# Substitutions in an antibody Fv against the BAZ1A bromodomain

The target was the bromodomain of human BAZ1A (UniProt Q9NRL2), a chromatin-remodelling subunit also known as ACF1.

Target sequence: GGVHELSAFEQLVVELVRHDDSWPFLKLVSKIQVPDYYDIIKKPIALNIIREKVNKCEYKLASEFIDDIELMFSNCFEYNPRNTSEAKAGTRLQAFFHIQAQKL

Starting antibody Fv: VH: QVQLQESGPGLVKPSQTLSLTCTVSGGSIDSGYSWHWIRQHPGKGLEWIGSIYYSGRTDYNPSLKSLVTISADTSKNQFSLKLSSVTAADTAVYYCARGPYTSDWHYYMDVWGQGTTVTVSS VL: DIQMTQSPSSVSASVGDRVTITCKASQSISSYLNWYQQKPGKAPEPLIYDASYLYSGVPSRFSGSGSGTDFTLTISSLQPEDFATYYCQQANSFPLTFGQGTKLEIK

Predicted structure:
Amino acid sequence: GGVHELSAFEQLVVELVRHDDSWPFLKLVSKIQVPDYYDIIKKPIALNIIREKVNKCEYKLASEFIDDIELMFSNCFEYNPRNTSEAKAGTRLQAFFHIQAQKL
Amino acid sequence: QVQLQESGPGLVKPSQTLSLTCTVSGGSIDSGYSWHWIRQHPGKGLEWIGSIYYSGRTDYNPSLKSLVTISADTSKNQFSLKLSSVTAADTAVYYCARGPYTSDWHYYMDVWGQGTTVTVSS
Amino acid sequence: DIQMTQSPSSVSASVGDRVTITCKASQSISSYLNWYQQKPGKAPEPLIYDASYLYSGVPSRFSGSGSGTDFTLTISSLQPEDFATYYCQQANSFPLTFGQGTKLEIK
């Protein structure tokens, strides 16, 4: 959408990055540190990439922005068993996102 | 905006296989969501049949597990339900639905199809 | 399976009334309870998720509360468009299960 919608996307991404549970999502997972990640996760995404897409006005609909953020969480839950620190952080950050997304 | 539409025969004979397809538009089935089939029996509440996830994994209601198959066709942006050996008890309105994928069974269905009525009768 | 029991099964009320619908789980479901609204001839629509969070676009007159086994949906001031059937659904464990519904009718 318009300038106000892009500003809202940026504000939401900033809130996600500032959240204590953002640490698994800031950047793409390293293939060197996690060699099998990209064998399992076919559509990788992270907050820095989403933020860049907002800055470049690549989201034409709010649903496209929401879908990228949901994909980020779903990748986390698909790769990580539910009792891992990453999955627990993802669960908390996703809950926070759902609250913030009501403003969109 | 994401929209879901069920399709398939409205009348199925006992012992046959019920086959329904959900077509997704305005979004992609391989987005990071969960995809569900739910049915609503005449005069009764809602029953979850099963789910398929963007990754291809499935979960089924144990009461139907040996009879149900849910699959996805990403090239057609569709997911499908097959229910074998149907009886009159399978007469219902069948819905497909989408929800966020979560790690803690926090599945809620945020987008639903219109529903399709299936009658099992000889 | 976790059984979900709603009460009342139907309620008759007037525009402007406060209405409370309850949902009881047969065992603890923490806060993993969702509410849906279904109008005749239409699919259910999401209303509240995780006991108390309003789904996007849902008016603030709707609220949800509860944890464990006892949950409530409250409509603070009924509007004409609120006459519908309401379902709760637990998301704590598979199979996902729904309450039997509460029909809200105009008095």

The site examined here was a mostly helical surface. One stretch carried acidic Asp67, Glu70 and Glu78, polar Ser74 and Asn75, and hydrophobic Ile66, Leu71 and Phe77. Another carried Thr91, Gln94, His98, Ile99 and Gln102, while loops supplied the positive charges of Lys43 and Arg82.

All structures and binding effects below were computed rather than measured. A script chose the substitutions and applied them to the best design so far, called the working design. At first this was the starting Fv, which could not be placed reliably on the target.

Binder residues carry H: for the heavy chain or L: for the light chain, and target residues have no prefix. Numbering is sequential along each chain and follows no antibody scheme.

## Design 1: H:p.Arg57His/H:p.Thr102Met/L:p.Leu54Ser

The H:p.Arg57His/H:p.Thr102Met/L:p.Leu54Ser form of the binder was predicted, with some doubt, to grip the target less tightly. The substitutions fell in three of the antibody's binding loops, or CDRs. They removed a positive charge from CDR-H2, lengthened a side chain in CDR-H3 and made a CDR-L2 position small and polar. Neither version had a dependable placement, so contacts could not explain the result. The starting Fv remained the working design.

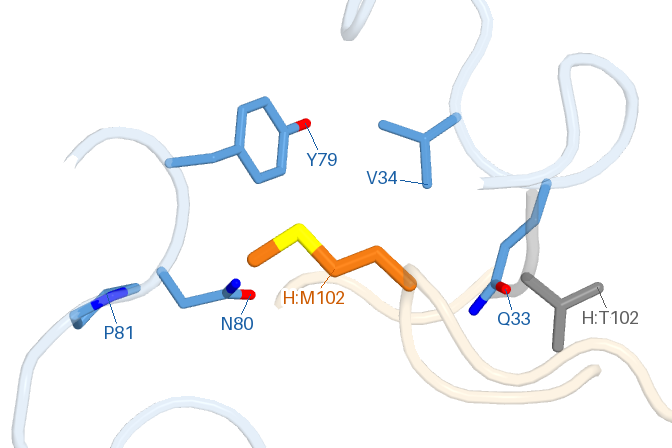
H:p.Thr102Met with the old binder laid onto the new pose, showing the old side chain in gray, the new one in orange and target residues Gln33, Val34, Tyr79, Asn80 and Pro81 in blue. Only one of the repeated predictions is pictured each time, with dashes for its possible hydrogen bonds; a bond that most other predictions lack is treated as absent in the text.

## Design 2: L:p.Leu33Val/L:p.Asn34Ala/L:p.Tyr55Gln

The L:p.Leu33Val/L:p.Asn34Ala/L:p.Tyr55Gln substitutions left predicted affinity about the same. Two neighbouring CDR-L1 side chains became smaller, and an aromatic ring in CDR-L2 gave way to a flexible amide. The binder still found no settled position on the target, and the set was dropped.

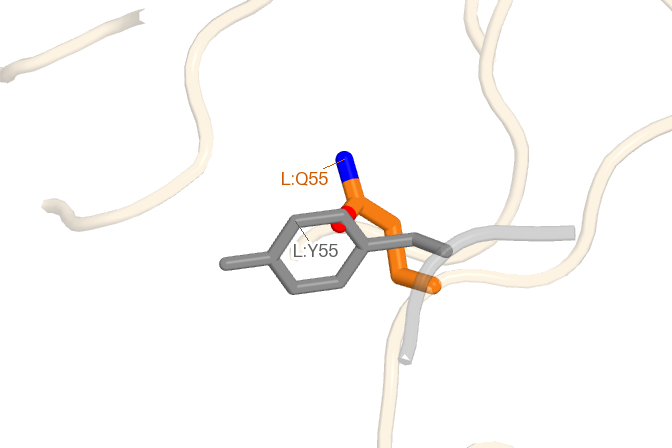
L:p.Tyr55Gln, with no target residue near enough to be drawn.

## Design 3: H:p.Ser103Tyr/L:p.Leu54Thr

As modelled, H:p.Ser103Tyr/L:p.Leu54Thr rendered the binder about as sticky toward the target as before. The pair put a large aromatic side chain into CDR-H3 and a smaller, polar one into CDR-L2. No clear binding mode emerged, and the working design did not change.

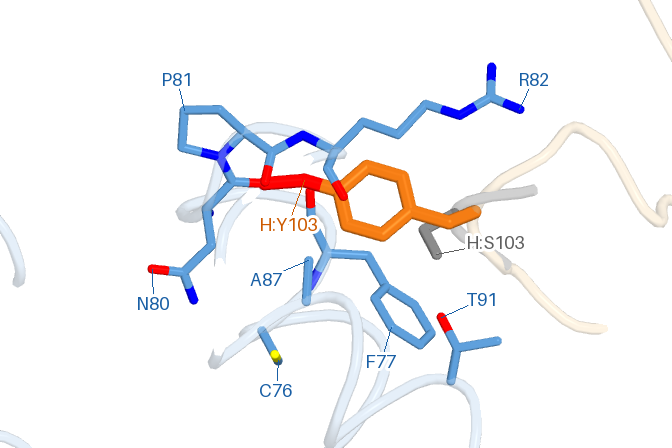
H:p.Ser103Tyr, with target residues including Phe77, Arg82, Ala87 and Thr91.

## Design 4: H:p.Ser103Thr/L:p.Leu33Val/L:p.Asn34Ala

The set H:p.Ser103Thr/L:p.Leu33Val/L:p.Asn34Ala outperformed the working design in predicted binding. The Fv now had a credible placement, in which H:Thr103 rested against the target's Phe77 and Arg82 and made a backbone hydrogen bond to Arg82. Threonine adds a methyl group to serine, offering a little more nonpolar surface to a ring such as that of Phe77.

L:Val33 and L:Ala34 made no consistent contact with the target. They had brought no gain in design 2, but they had a different partner there and could have helped indirectly here, so no single substitution could take the credit. All three were carried forward.

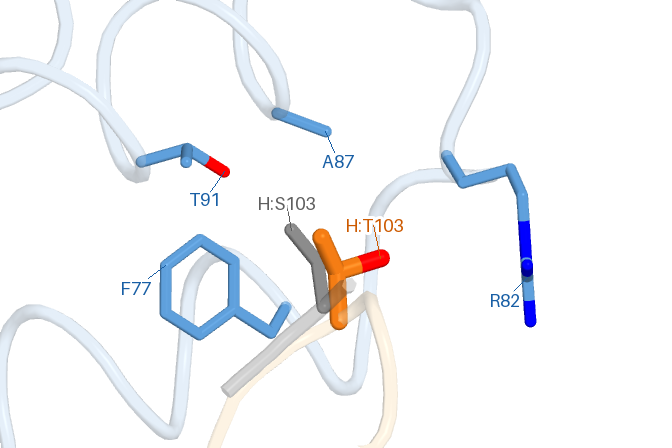
H:p.Ser103Thr, with target residues Phe77, Arg82, Ala87 and Thr91.

## Design 5: H:p.Tyr101Ser

The prediction was that H:p.Tyr101Ser would make binding far weaker. In CDR-H3, H:Tyr101 had packed against Ser74 and Phe77, hydrogen-bonded to Glu78 and made a backbone hydrogen bond to Gln94. With serine there, the binder lost its defined position altogether.

Serine keeps a hydroxyl but has neither the ring nor the reach of tyrosine. This patch, where an aromatic residue lay next to an acidic one, probably called for both. The tyrosine stayed.

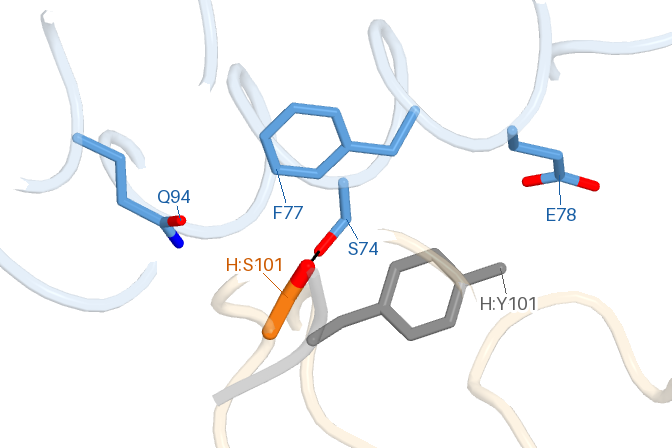
H:p.Tyr101Ser, with target residues Ser74, Phe77, Glu78 and Gln94.

## Design 6: L:p.Tyr49Thr

L:p.Tyr49Thr left the Fv a far weaker binder in the prediction. L:Tyr49, a framework residue just before CDR-L2, had only grazed His98 and Gln102, yet the threonine version could not be placed with any certainty. Such light contact did not explain so large a loss. The ring may also have supported the neighbouring loops, which a short, branched side chain would do poorly. The substitution was discarded.

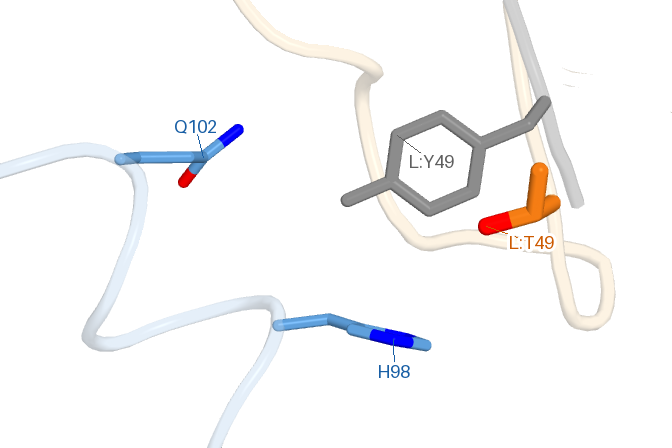
L:p.Tyr49Thr, with target residues His98 and Gln102.

## Design 7: H:p.Thr103Gly

The H:p.Thr103Gly form was predicted to grip the target more tightly. Threonine's packing against Phe77 and Arg82 and its backbone hydrogen bond gave way to glancing contacts with Phe77, Arg82, Thr91 and Gln94.

Those lighter contacts did not account for the gain. Glycine has no side chain and allows unusual backbone angles, so it may have let CDR-H3 settle with less crowding or strain. This became the working design.

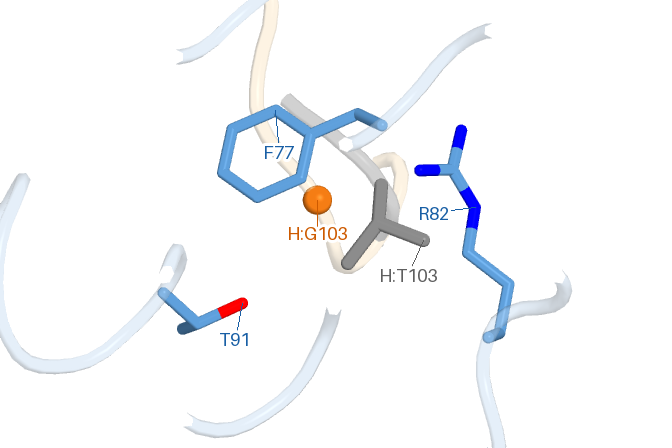
H:p.Thr103Gly, with target residues Phe77, Arg82 and Thr91.

## Design 8: H:p.Gly103Ser/H:p.Trp105Phe

The H:p.Gly103Ser/H:p.Trp105Phe substitutions boosted predicted affinity. H:Ser103, a return to the starting residue, packed against Phe77 and hydrogen-bonded to Thr91, both of which glycine had merely brushed. Further along CDR-H3, H:Trp105 had leaned on Arg82, whereas the smaller H:Phe105 hardly reached it.

Serine may have supplied a useful polar group without threonine's branching, though its effect could not be separated from that of the smaller ring. Both were carried forward.

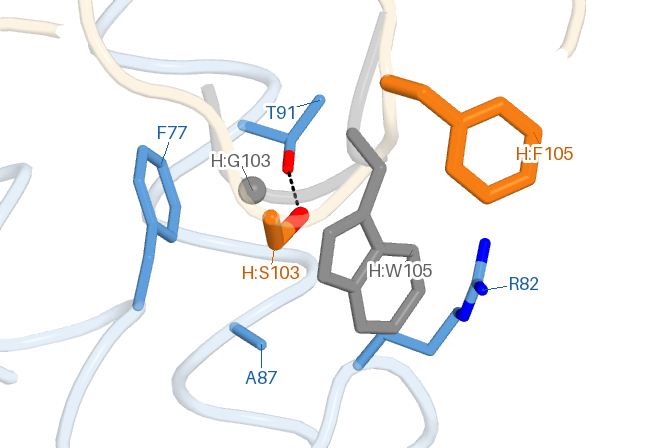
H:p.Gly103Ser/H:p.Trp105Phe, with target residues Phe77, Arg82, Ala87 and Thr91.

## Design 9: H:p.Phe105Trp/L:p.Ser31Tyr

In the prediction, H:p.Phe105Trp/L:p.Ser31Tyr rendered the binder far less sticky toward the target. H:Phe105 had only skimmed Arg82, and L:Ser31 in CDR-L1 had no lasting target contact, yet enlarging both left no reliable binding mode. Tryptophan had been compatible with a defined placement in designs 4 and 7, which cast suspicion on the new tyrosine without isolating it. Neither substitution was kept.

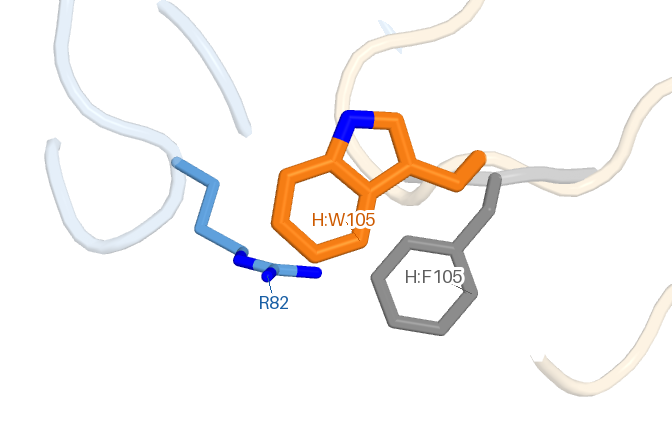
H:p.Phe105Trp, with target residue Arg82.

## Design 10: L:p.Asp50Ser

L:p.Asp50Ser outperformed the working design in computed binding. Neither aspartate nor serine at this CDR-L2 position touched the target consistently, so direct contacts offered no explanation. Removing a negative charge may have eased the approach to a partly acidic surface, or helped the binder's own loops sit together. The serine joined the working design.

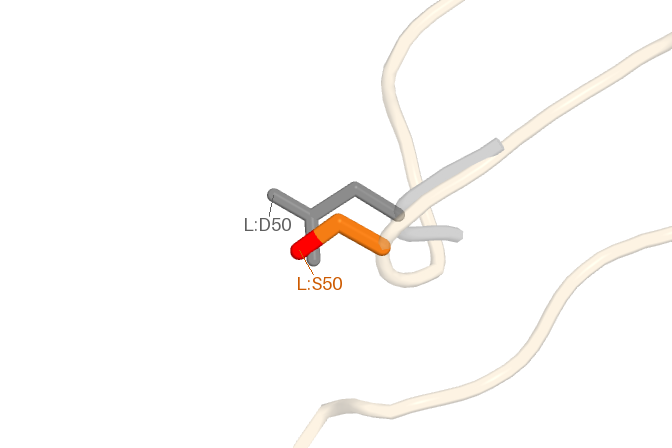
L:p.Asp50Ser, with no target residue close enough to show.

## Design 11: H:p.Phe105Trp/L:p.Tyr32Trp

H:p.Phe105Trp/L:p.Tyr32Trp was predicted to leave the Fv about as good a binder. In the working design H:Phe105 no longer had any persistent target contact, and tryptophan there just brushed Arg82. Neither L:Tyr32 nor L:Trp32 in CDR-L1 engaged the target. The larger rings thus added little to the interface, and they were not adopted.

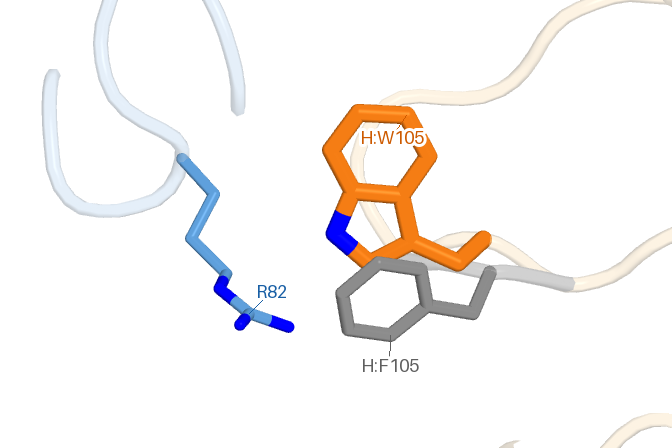
H:p.Phe105Trp, shown with the target's Arg82.

## Design 12: H:p.Asp30Trp

The calculation indicated that H:p.Asp30Trp would make binding far weaker. H:Asp30 in CDR-H1 had formed a salt bridge with Lys43. Tryptophan could pack against that lysine but could not pair with its charge.

The effects reached CDR-H2, where H:Ser55 lost its hydrogen bond and packing with Glu78, and H:Arg57 lost its salt bridge to the same residue. Elsewhere, H:Gln1 now lay against Leu61, H:Ser31 lay against Asp67, and H:Gly26 made a backbone hydrogen bond to Ser63. This suggested that the heavy chain had shifted, trading well-matched charge pairs for less useful contacts. The aspartate stayed.

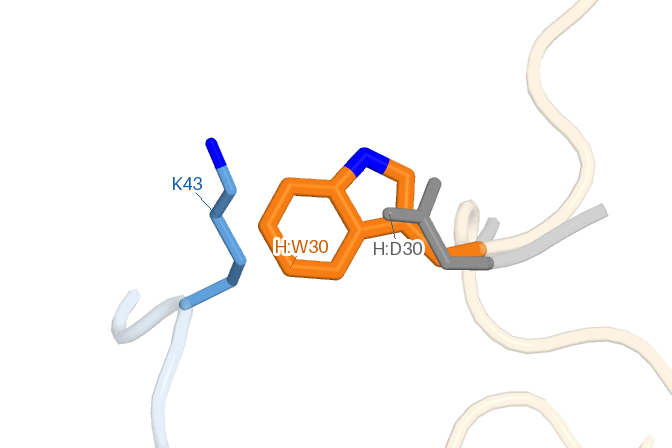
H:p.Asp30Trp, with target residue Lys43.

## Design 13: H:p.Phe105Trp/L:p.Ser31Arg

The H:p.Phe105Trp/L:p.Ser31Arg form was predicted to grip the target less tightly. H:Trp105 packed against Arg82, which phenylalanine had not done, and H:Tyr101 gained packing against Glu78. L:Arg31, like the serine before it, made no stable target contact.

These contacts did not explain the loss. Read alongside designs 9 and 11, the result hinted that a large replacement for L:Ser31 was unfavorable, at least in the company of H:Trp105. The pair was dropped.

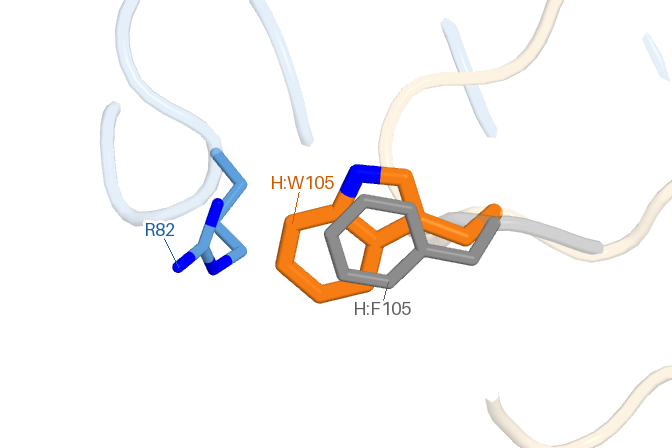
H:p.Phe105Trp, with Arg82 of the target.

## Design 14: H:p.Gly26Asn/H:p.Tyr33Asn

The H:p.Gly26Asn/H:p.Tyr33Asn substitutions, both in CDR-H1, severely compromised predicted affinity. H:Tyr33 had lain against Asp67 and Glu70 and hydrogen-bonded to Asp67, while H:Gly26 had no regular target contact. After the change, the complex had no trustworthy arrangement.

Asparagine can form hydrogen bonds but lacks tyrosine's length and broad face, making the lost ring a plausible cause. Replacing the glycine could also have distorted the loop. The working design was retained.

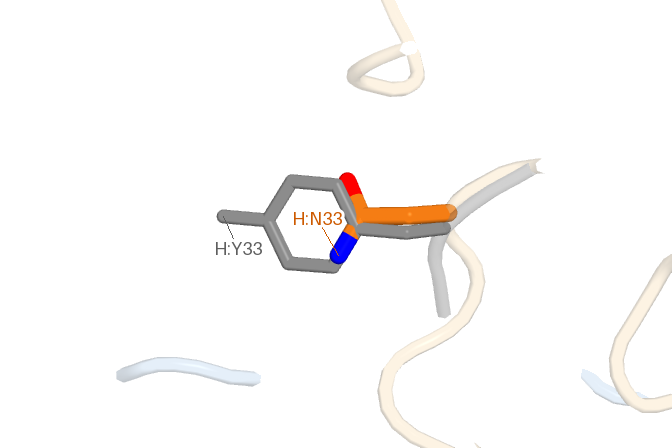
H:p.Tyr33Asn, with the old binder laid onto the new pose and no target residue near enough to be drawn.

## Design 15: H:p.Ser51Tyr/H:p.Phe105Trp

As modelled, H:p.Ser51Tyr/H:p.Phe105Trp rendered the binder roughly as sticky as the working design. Neither H:Ser51 nor H:Tyr51 in CDR-H2 held a contact with the target, while H:Trp105 again picked up packing against Arg82.

H:Asp30 gained packing and a backbone hydrogen bond with Lys43, and H:Tyr53 gained a hydrogen bond to Ser74. In exchange, H:Gly32 lost its backbone hydrogen bond to Ser74, and H:Tyr54 lost its packing against Leu71 and its hydrogen bond to the Ser74 backbone. The gains and losses may have cancelled, and the pair was not kept.

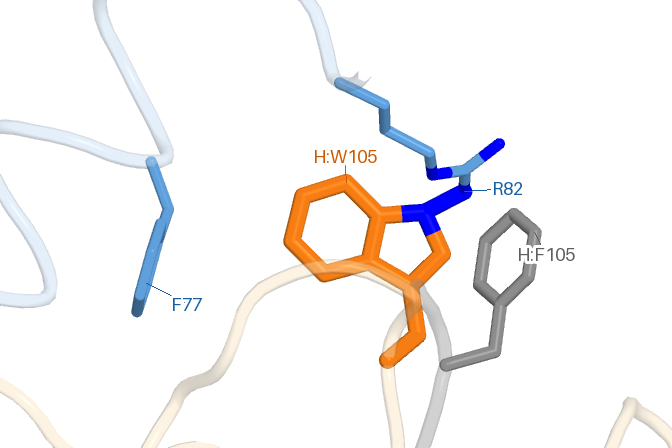
H:p.Phe105Trp, with target residues Phe77 and Arg82.

## The resulting Fv

The best overall was design 10: VH: QVQLQESGPGLVKPSQTLSLTCTVSGGSIDSGYSWHWIRQHPGKGLEWIGSIYYSGRTDYNPSLKSLVTISADTSKNQFSLKLSSVTAADTAVYYCARGPYTSDFHYYMDVWGQGTTVTVSS VL: DIQMTQSPSSVSASVGDRVTITCKASQSISSYVAWYQQKPGKAPEPLIYSASYLYSGVPSRFSGSGSGTDFTLTISSLQPEDFATYYCQQANSFPLTFGQGTKLEIK

It differed from the start by H:p.Trp105Phe/L:p.Leu33Val/L:p.Asn34Ala/L:p.Asp50Ser, with H:Ser103 restored after passing through threonine and glycine. Its predicted binding was far better than that of the starting Fv, although confidence in the modelled interface was only moderate. None of the substituted residues held a steady target contact, so the improvement presumably came indirectly, perhaps through how the other residues were presented.

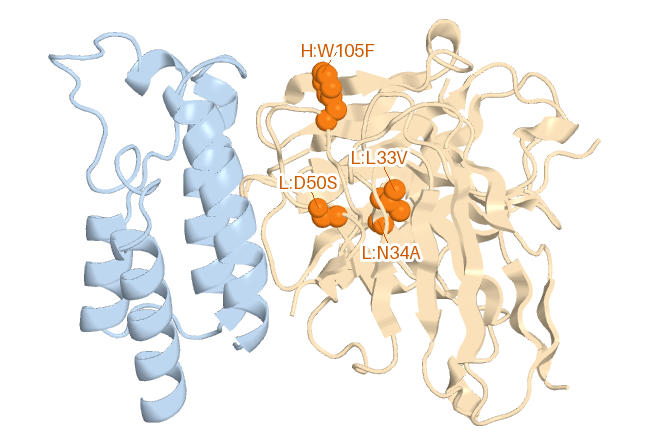
The whole final complex, with the target in pale blue, the binder in pale orange and the side chains that differ from the start as orange spheres.

## What this target wants from a binder

The predictions favored tyrosines along the helix from Asp67 to Glu78, where they could both pack and hydrogen-bond. H:Tyr101 covered Ser74 and Phe77 while bonding to Glu78 and Gln94. H:Tyr33 met Asp67 and Glu70, and H:Tyr54 met Leu71, Ser74 and Asn75. On the other helical stretch, the favored partners were rings, with H:Pro100 and L:Tyr49 against His98 and L:Tyr53 against Ile99. Backbone hydrogen bonds tied H:Gly32 to Ser74 and L:Leu54 to Gln102.

They also favored complementary charges, with acidic H:Asp30 facing Lys43 and basic H:Arg57 facing Glu78, helped by the small, polar H:Ser55. Beside Phe77, the best designs had a small residue, H:Gly103 or H:Ser103. Away from direct contact, neutral L:Ser50 was preferred to aspartate.

The changes to avoid, on these predictions, were shrinking H:Tyr101 or L:Tyr49 and trading the charge of H:Asp30 for bulk, each of which was very costly alone. Replacing H:Tyr33 or H:Gly26, or enlarging L:Ser31, also looked risky, though that evidence came only from paired substitutions. Restoring H:Trp105 never improved a design, even when it added packing against Arg82, so an extra contact alone was no reason to expect tighter binding.